The target is a DUF1330 domain-containing protein from Pseudomonadota.

Target sequence: MSAYVIGHVTVRDQEAWAAYRARVPDTLAPWFGELLFRGHLAEVLAGDHPHRAVVALKFPTAREARGWHDSAAYQALLPLRDRAADVTLLRFDGDESSGAD

Starting nanobody sequence: QVQLVETGGGSVQAGDSLTLSCAASERFSNINYMGWYRQVPGKEREPVAALLLADGFTNYADSVEGRFTISRDNAKNTMYLRMSSLKPEDTAVYYCAASLVGSPRPGEWYWGQGTQVTVSS

Predicted complex (target, then binder):
Amino acid sequence: MSAYVIGHVTVRDQEAWAAYRARVPDTLAPWFGELLFRGHLAEVLAGDHPHRAVVALKFPTAREARGWHDSAAYQALLPLRDRAADVTLLRFDGDESSGAD
Amino acid sequence: QVQLVETGGGSVQAGDSLTLSCAASERFSNINYMGWYRQVPGKEREPVAALLLADGFTNYADSVEGRFTISRDNAKNTMYLRMSSLKPEDTAVYYCAASLVGSPRPGEWYWGQGTQVTVSS
Repeated sequence: MSAYVIGHVTVRDQEAWAAYRARVPDTLAPWFGELLFRGHLAEVLAGDHPHRAVVALKFPTAREARGWHDSAAYQALLPLRDRAADVTLLRFDGDESSGAD
Repeated sequence: QVQLVETGGGSVQAGDSLTLSCAASERFSNINYMGWYRQVPGKEREPVAALLLADGFTNYADSVEGRFTISRDNAKNTMYLRMSSLKPEDTAVYYCAASLVGSPRPGEWYWGQGTQVTVSS
């Protein structure tokens, strides 16, 4: 069952954010993570949302998503990430059909 | 630029073992990541196994965990995939992939030409 990591981001330091973004891809590969998309908030269609940017990652399973987040390589980037931006990072499990064997 | 050459594919029976090799044209000290992927015609390429060369970390897809083992020979710049207890669903073209130390762009990897593995029931 696929897992997704969604980051809602408000950038505070563009240079630090660029440096962080450049390092993240190498942390993903051992965990089979892939970038699905990045974007900027164009319009709030319903509800309230405090962030203006989004990143979406996909992992084959929740185990790999959690392993990535807890990995030494990714955790080493947290001081840079925290200086660069306010981030809410959420993991979602995919809604896959039962018996997808 | 890194050139990758897979060898060791072939046709085997269910339950057999097979070892794939991936020879790299670059020293392993210059390689950050190597991995095995497989592709069945008409489907997307899927990850099988990962090796992070700096610290020896390995990861396996759930479908092969406990049956496949990744290893390496640093002197030969070669990564291996030992596949045991093979099943018909392991039939695919197997590719190796690598990224270099200091390559920051996502998806800028080097790929081999692939080697066919066929498992008969």

All structures and binding effects described here are computed, not measured.

## Variant 1: L52A/F57L/V101A

The L52A/F57L/V101A variant is predicted to bind the target better and becomes the incumbent. In the binder's CDR2, A52 still touches target P30, while L57 keeps the phenylalanine's contact with target W31 but leaves P30. Position 101 in CDR3 makes no lasting contact before or after. Elsewhere, binder N32 gains packing and a hydrogen bond with target D26, and binder N59 now rests against target E64. Smaller CDR2 side chains may let the nanobody settle differently, but no single replacement can be credited.

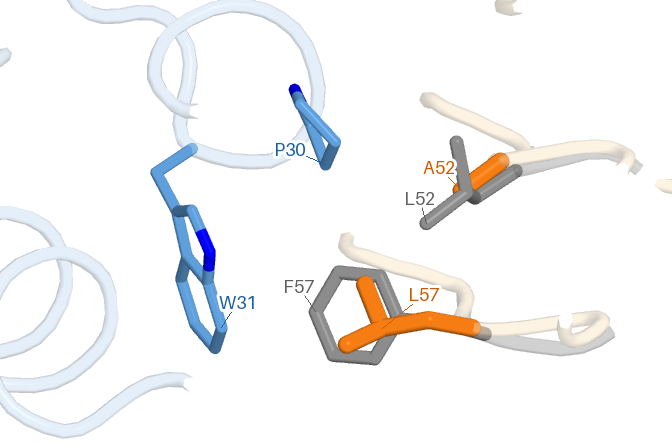
F57L and L52A beside target P30 and W31, with old side chains gray, new ones orange and target residues blue. In every panel, a dashed line is a polar contact in that particular model; the discussion ignores those that don't recur across predictions.

## Variant 2: A101R

A101R leaves predicted binding essentially unchanged and is not kept. Neither alanine nor arginine steadily engages the target, so the added charge appears to have no partner.

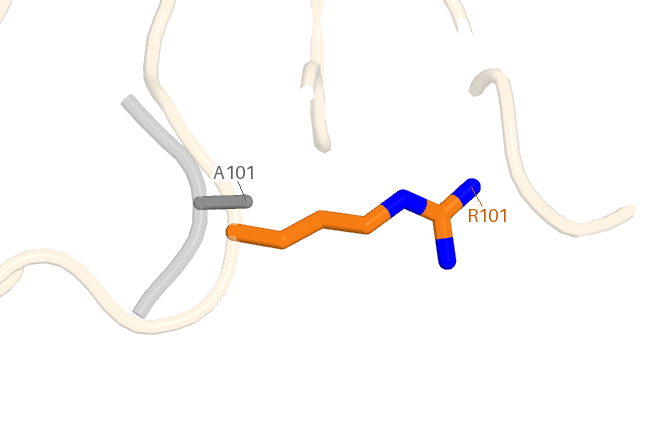
A101R, with no target residue near enough to draw.

## Variant 3: N32Y

When N32Y is applied, binding is expected to stay about the same, and the incumbent stands. In CDR1, tyrosine preserves the packing against target D26 but loses the asparagine's hydrogen bond, a loss its broader surface may offset.

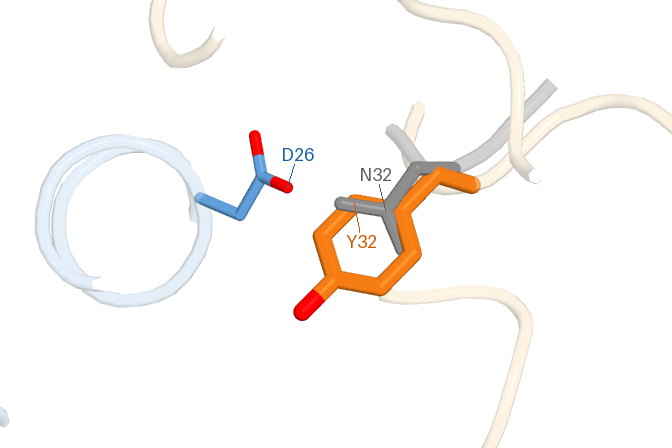
N32Y beside target D26.

## Variant 4: W109F

For predicted binding, W109F is beneficial, and it is carried forward. Both aromatic side chains lie against A29 in a target helix. The smaller ring may fit this CDR3 site more comfortably, although the unchanged contact does not explain the gain.

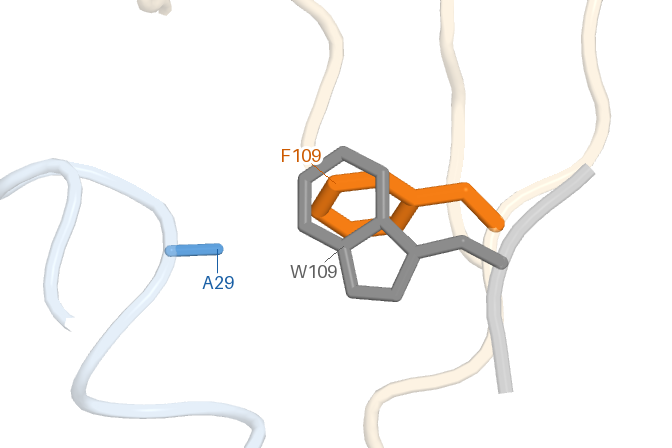
W109F beside target A29.

## Variant 5: Y33L/A52K/L57A

The Y33L/A52K/L57A variant is predicted to bind far worse and is discarded. In the incumbent, Y33 covers target A29 and P30, A52 meets P30, and L57 meets target W31. The variant cannot be placed reliably on the target. Shrinking two side chains while adding a long, charged one plausibly disrupts this largely nonpolar patch.

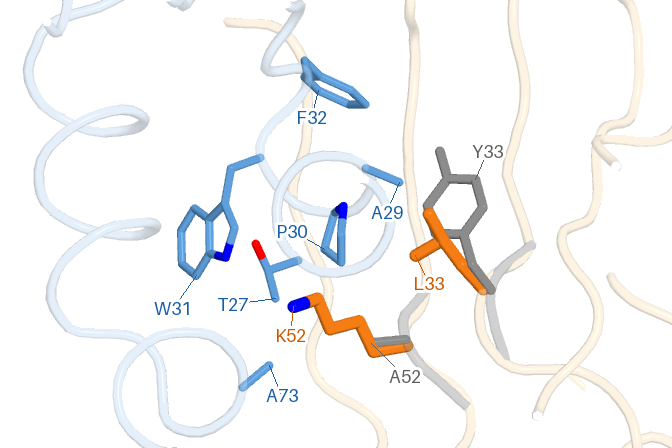
Y33L and A52K laid onto the incumbent's pose, with target T27, A29, P30, W31, F32 and A73.

## Variant 6: N59F

N59F greatly weakens modelled binding, so N59 stays. This CDR2 asparagine hydrogen-bonds to the target's P30 backbone, R63 and E64, and lies against target F32 and E64. With phenylalanine, no dependable binding arrangement emerges, probably because the ring adds bulk and cannot supply the amide's hydrogen bonds.

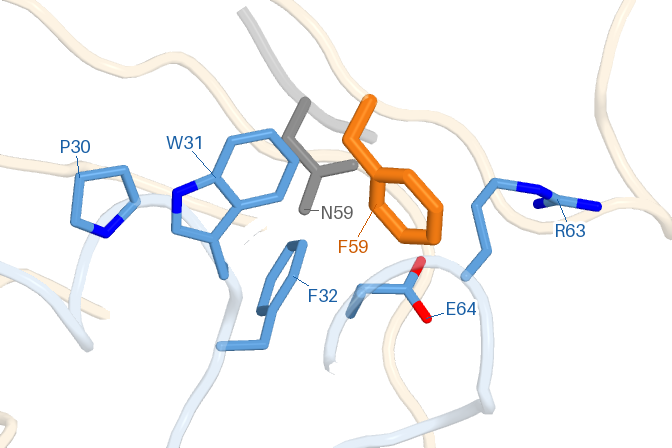
N59F among target P30, W31, F32, R63 and E64.

## Variant 7: Y33L

When Y33L is applied alone, binding is expected to weaken sharply, and the incumbent stands. The tyrosine lies across target A29 and P30, whereas the leucine variant has no trustworthy placement. Aromatic rings stack well on proline, which a branched side chain may fail to imitate. This replacement could suffice to explain variant 5, though the others there need not be harmless.

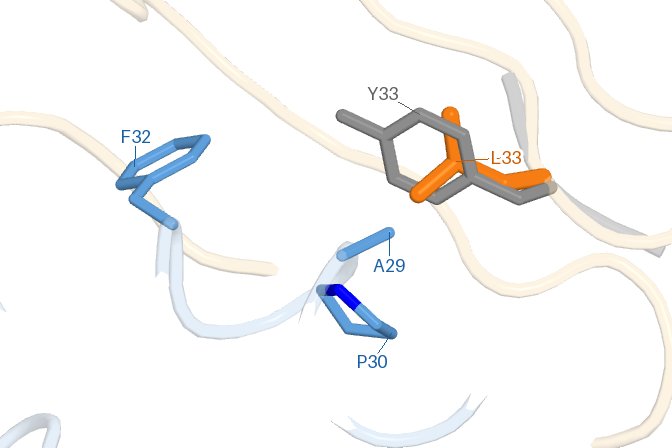
Y33L laid onto the incumbent's pose, with target A29, P30 and F32.

## Variant 8: N59M

For computed binding, N59M is strongly detrimental and is dropped. The asparagine's links to target P30, R63 and E64 give way to an uncertain complex. Since flexible methionine also fails, the missing polar group seems a likelier cause than a ring's rigidity.

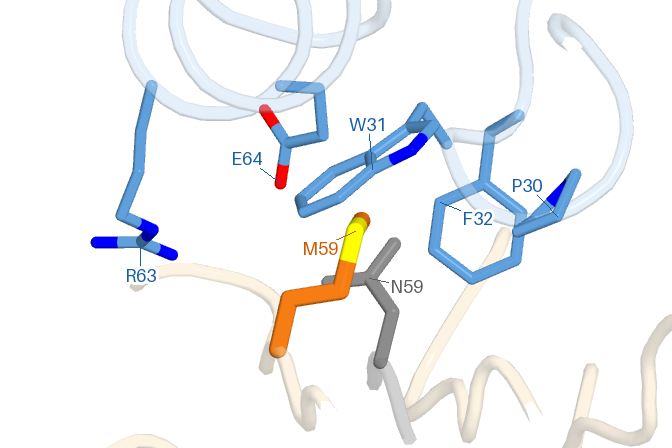
N59M among target P30, W31, F32, R63 and E64.

## Variant 9: L57Q

The L57Q variant is predicted to bind much worse and is set aside. Glutamine still touches target W31, but its polar amide is probably a poorer partner for the indole than leucine is. Binder N59 also loses its packing against target E64, and binder D62 comes near that glutamate, where like charges may repel.

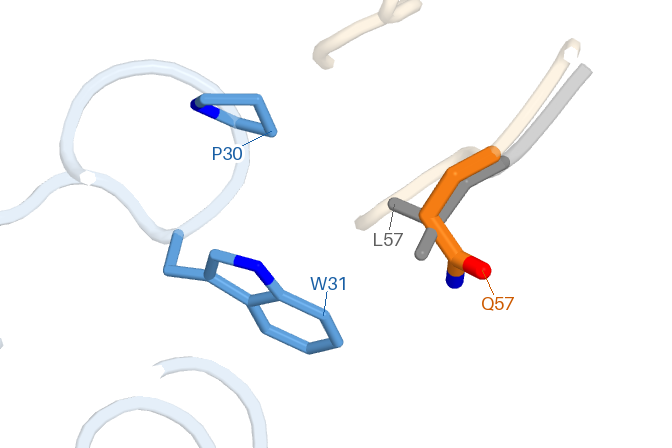
L57Q beside target P30 and W31.

## Variant 10: N32Y

N32Y, now in the presence of binder F109, leaves predicted binding about the same and is not adopted. The incumbent's asparagine only grazes target D26, while tyrosine rests against it and hydrogen-bonds to both its side chain and its backbone. These additions bring no evident benefit, perhaps because they merely replace bonds to water.

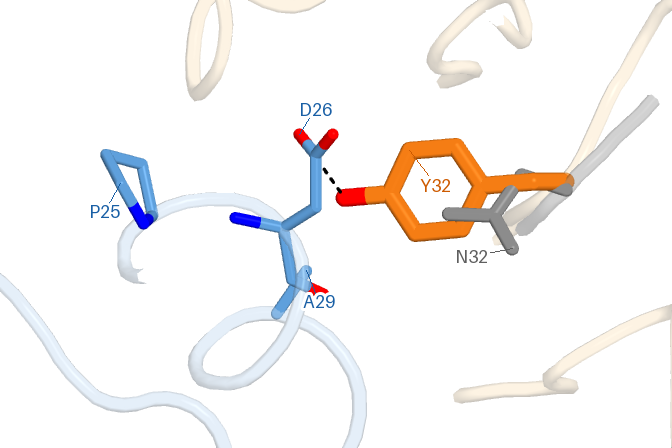
N32Y beside target P25, D26 and A29.

## Variant 11: A50Y

With A50Y, modelled binding weakens severely, and alanine is retained. Its methyl group in CDR2 sits against P30 and F32 of the target loop. Tyrosine leaves the binder without a well-defined position, suggesting that this space cannot hold a large ring.

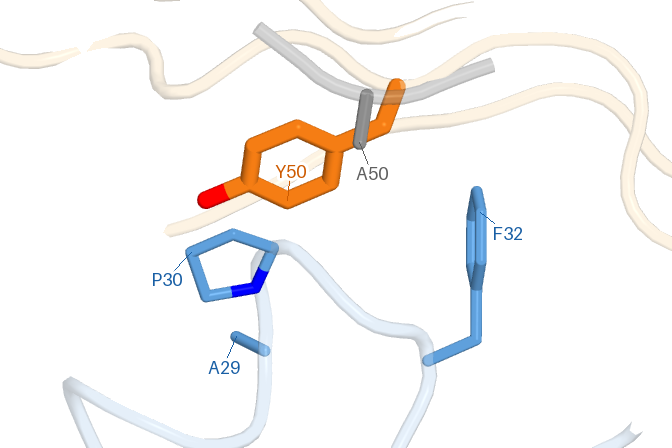
A50Y beside target A29, P30 and F32.

## Variant 12: N32Y/L57F/P106L

As far as predicted binding goes, N32Y/L57F/P106L is detrimental, and the incumbent remains. Y32 leans on target D26, and F57 reaches target P30 as well as W31. In CDR3, P106 only brushes target A22, P25 and D26, whereas L106 meets target L28 and L35. Because N32Y alone is neutral, the bulkier F57 or the loss of proline's rigidity is the likelier cause, but their effects are not separated.

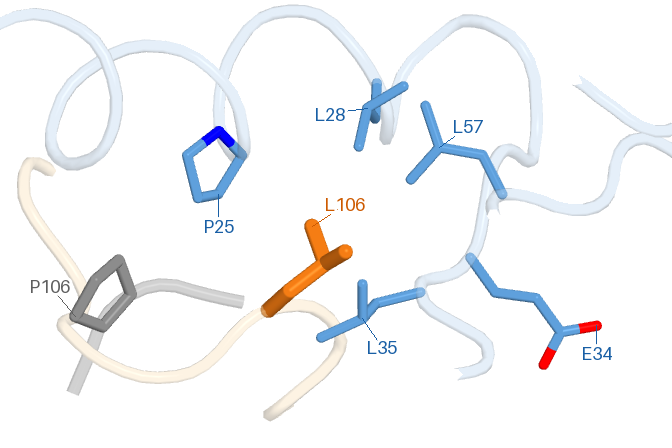
P106L with the incumbent laid onto the new pose, showing the target's P25, L28, E34, L35 and L57.

## Variant 13: A50S

The A50S variant is computed to bind far worse and is rejected. Serine keeps the contacts with target P30 and F32 and even adds a hydrogen bond to the P30 backbone. However, binder N59 stops packing against target E64, and binder D62 approaches that like charge, as in variant 9. Together with A50Y, this suggests a site too snug for even an added hydroxyl.

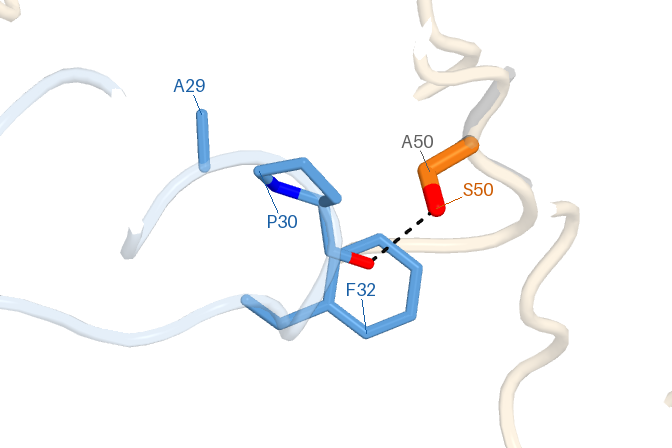
A50S beside target A29, P30 and F32.

## Variant 14: E108Y

E108Y strengthens predicted binding and joins the incumbent. Neither residue at this CDR3 position holds a steady contact with the target, but nearby binder P106 now settles against target A22. The benefit therefore seems indirect, perhaps arising from a changed loop shape or from less negative charge near a helix bearing target D26.

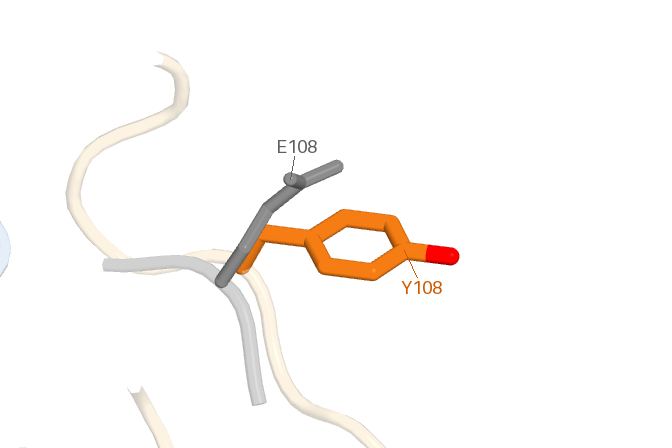
E108Y, with no target residue near enough to draw.

## Variant 15: Y33E/S99T/F109Y

When Y33E/S99T/F109Y is applied, binding is expected to fall steeply, and nothing is carried forward. In the incumbent, Y33 covers target A29 and P30, S99 skims target D26, and F109 meets A29. The variant's contacts cannot be assigned reliably. Trading the ring at position 33 for a charge is a plausible cause given Y33L, although the other replacements may contribute.

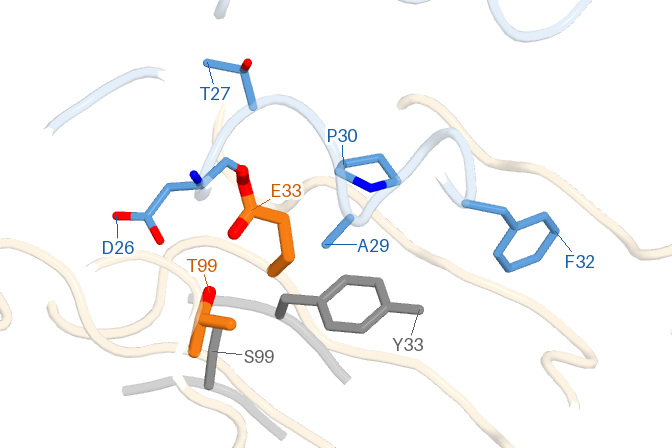
Y33E and S99T with target D26, T27, A29, P30 and F32.

## Variant 16: N59L

For modelled binding, N59L is highly detrimental and is not retained. Leucine is close to asparagine in size, but its side chain cannot hydrogen-bond to target P30, R63 or E64, and no convincing complex results. Alongside phenylalanine and methionine, it points to a need for polar bonding here.

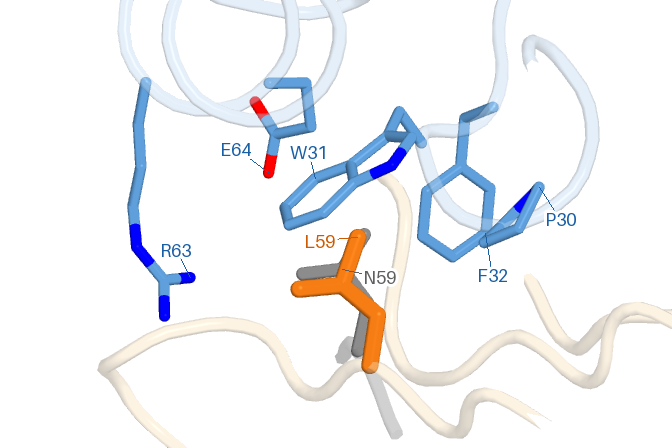
N59L among target P30, W31, F32, R63 and E64.

## Variant 17: L57F/A101L/Y108E

The L57F/A101L/Y108E variant is predicted to bind worse, so the incumbent holds. F57 adds target P30 to the existing W31 contact and binder N32 gains packing against target D26, while positions 101 and 108 still lack steady partners. Undoing the favorable E108Y probably contributes. F57 also occurs in the weaker variant 12, but is never tested alone.

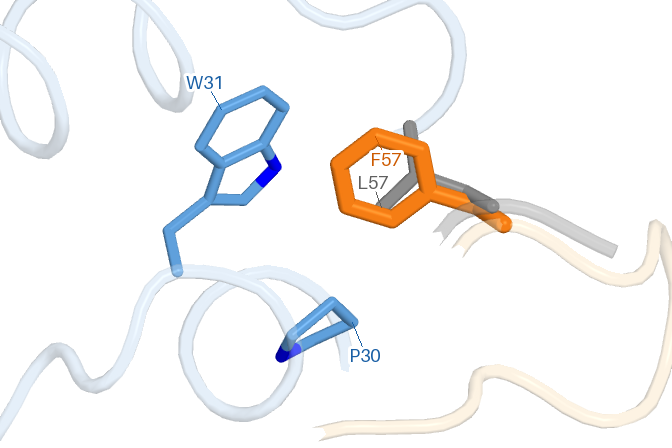
L57F beside target P30 and W31.

## Variant 18: L57K

L57K greatly weakens predicted binding and is discarded. Lysine touches target W31 just as leucine does, so the contacts alone do not explain the loss. Taken with L57Q, the result suggests that a polar or charged tip is poorly accommodated beside this tryptophan.

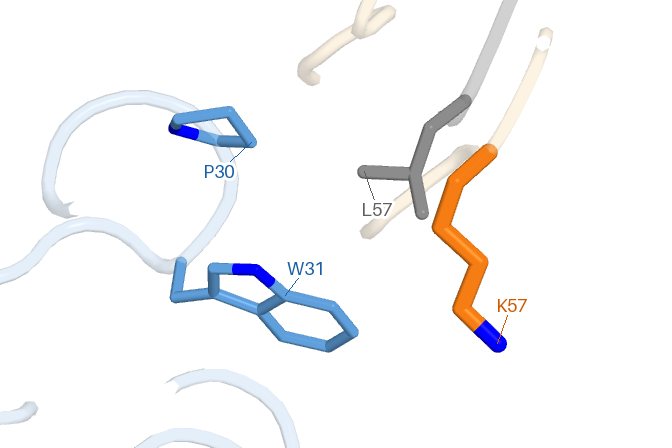
L57K beside target P30 and W31.

## The final design and the target's preferences

The best design is variant 14, which carries L52A/F57L/V101A/E108Y/W109F and is predicted to bind far better than the starting nanobody, with a confidently modelled interface.

Final sequence: QVQLVETGGGSVQAGDSLTLSCAASERFSNINYMGWYRQVPGKEREPVAALALADGLTNYADSVEGRFTISRDNAKNTMYLRMSSLKPEDTAVYYCAASLAGSPRPGYFYWGQGTQVTVSS

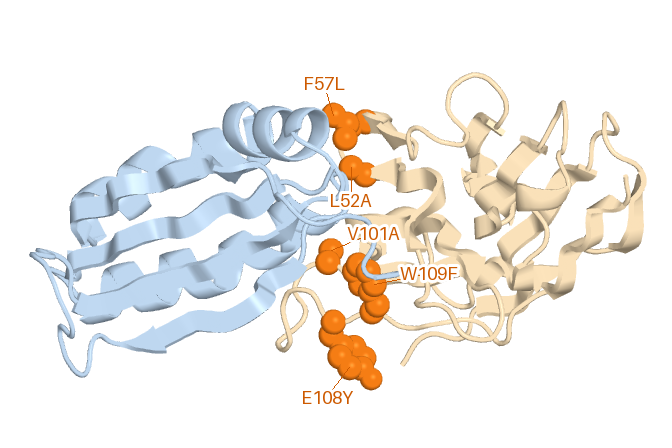
The whole final complex, with the target pale blue, the binder pale orange and side chains that differ from the start as orange spheres.

The predictions favor a closely fitted, largely nonpolar surface around target A29, P30, W31 and F32. On the binder, this means an aromatic Y33, a minimal A50, an aliphatic L57 and phenylalanine rather than tryptophan at 109, supported by A52 and framework P47. Beside this patch, the binder's N59 amide links the target's P30 backbone with R63 and E64. Target R63 also hydrogen-bonds to the backbone of binder Y60 and forms a salt bridge with binder D62, though neither position is varied. In CDR3, P106 meets target A22 and P25, the G107 backbone bonds to target D26, and tyrosine is preferred to glutamate at 108.

The predictions disfavor losing the ring at binder position 33, enlarging 50, placing a polar or charged side chain at 57, or making 59 hydrophobic. N32Y and A101R make little difference, and added contacts do not by themselves improve predicted binding.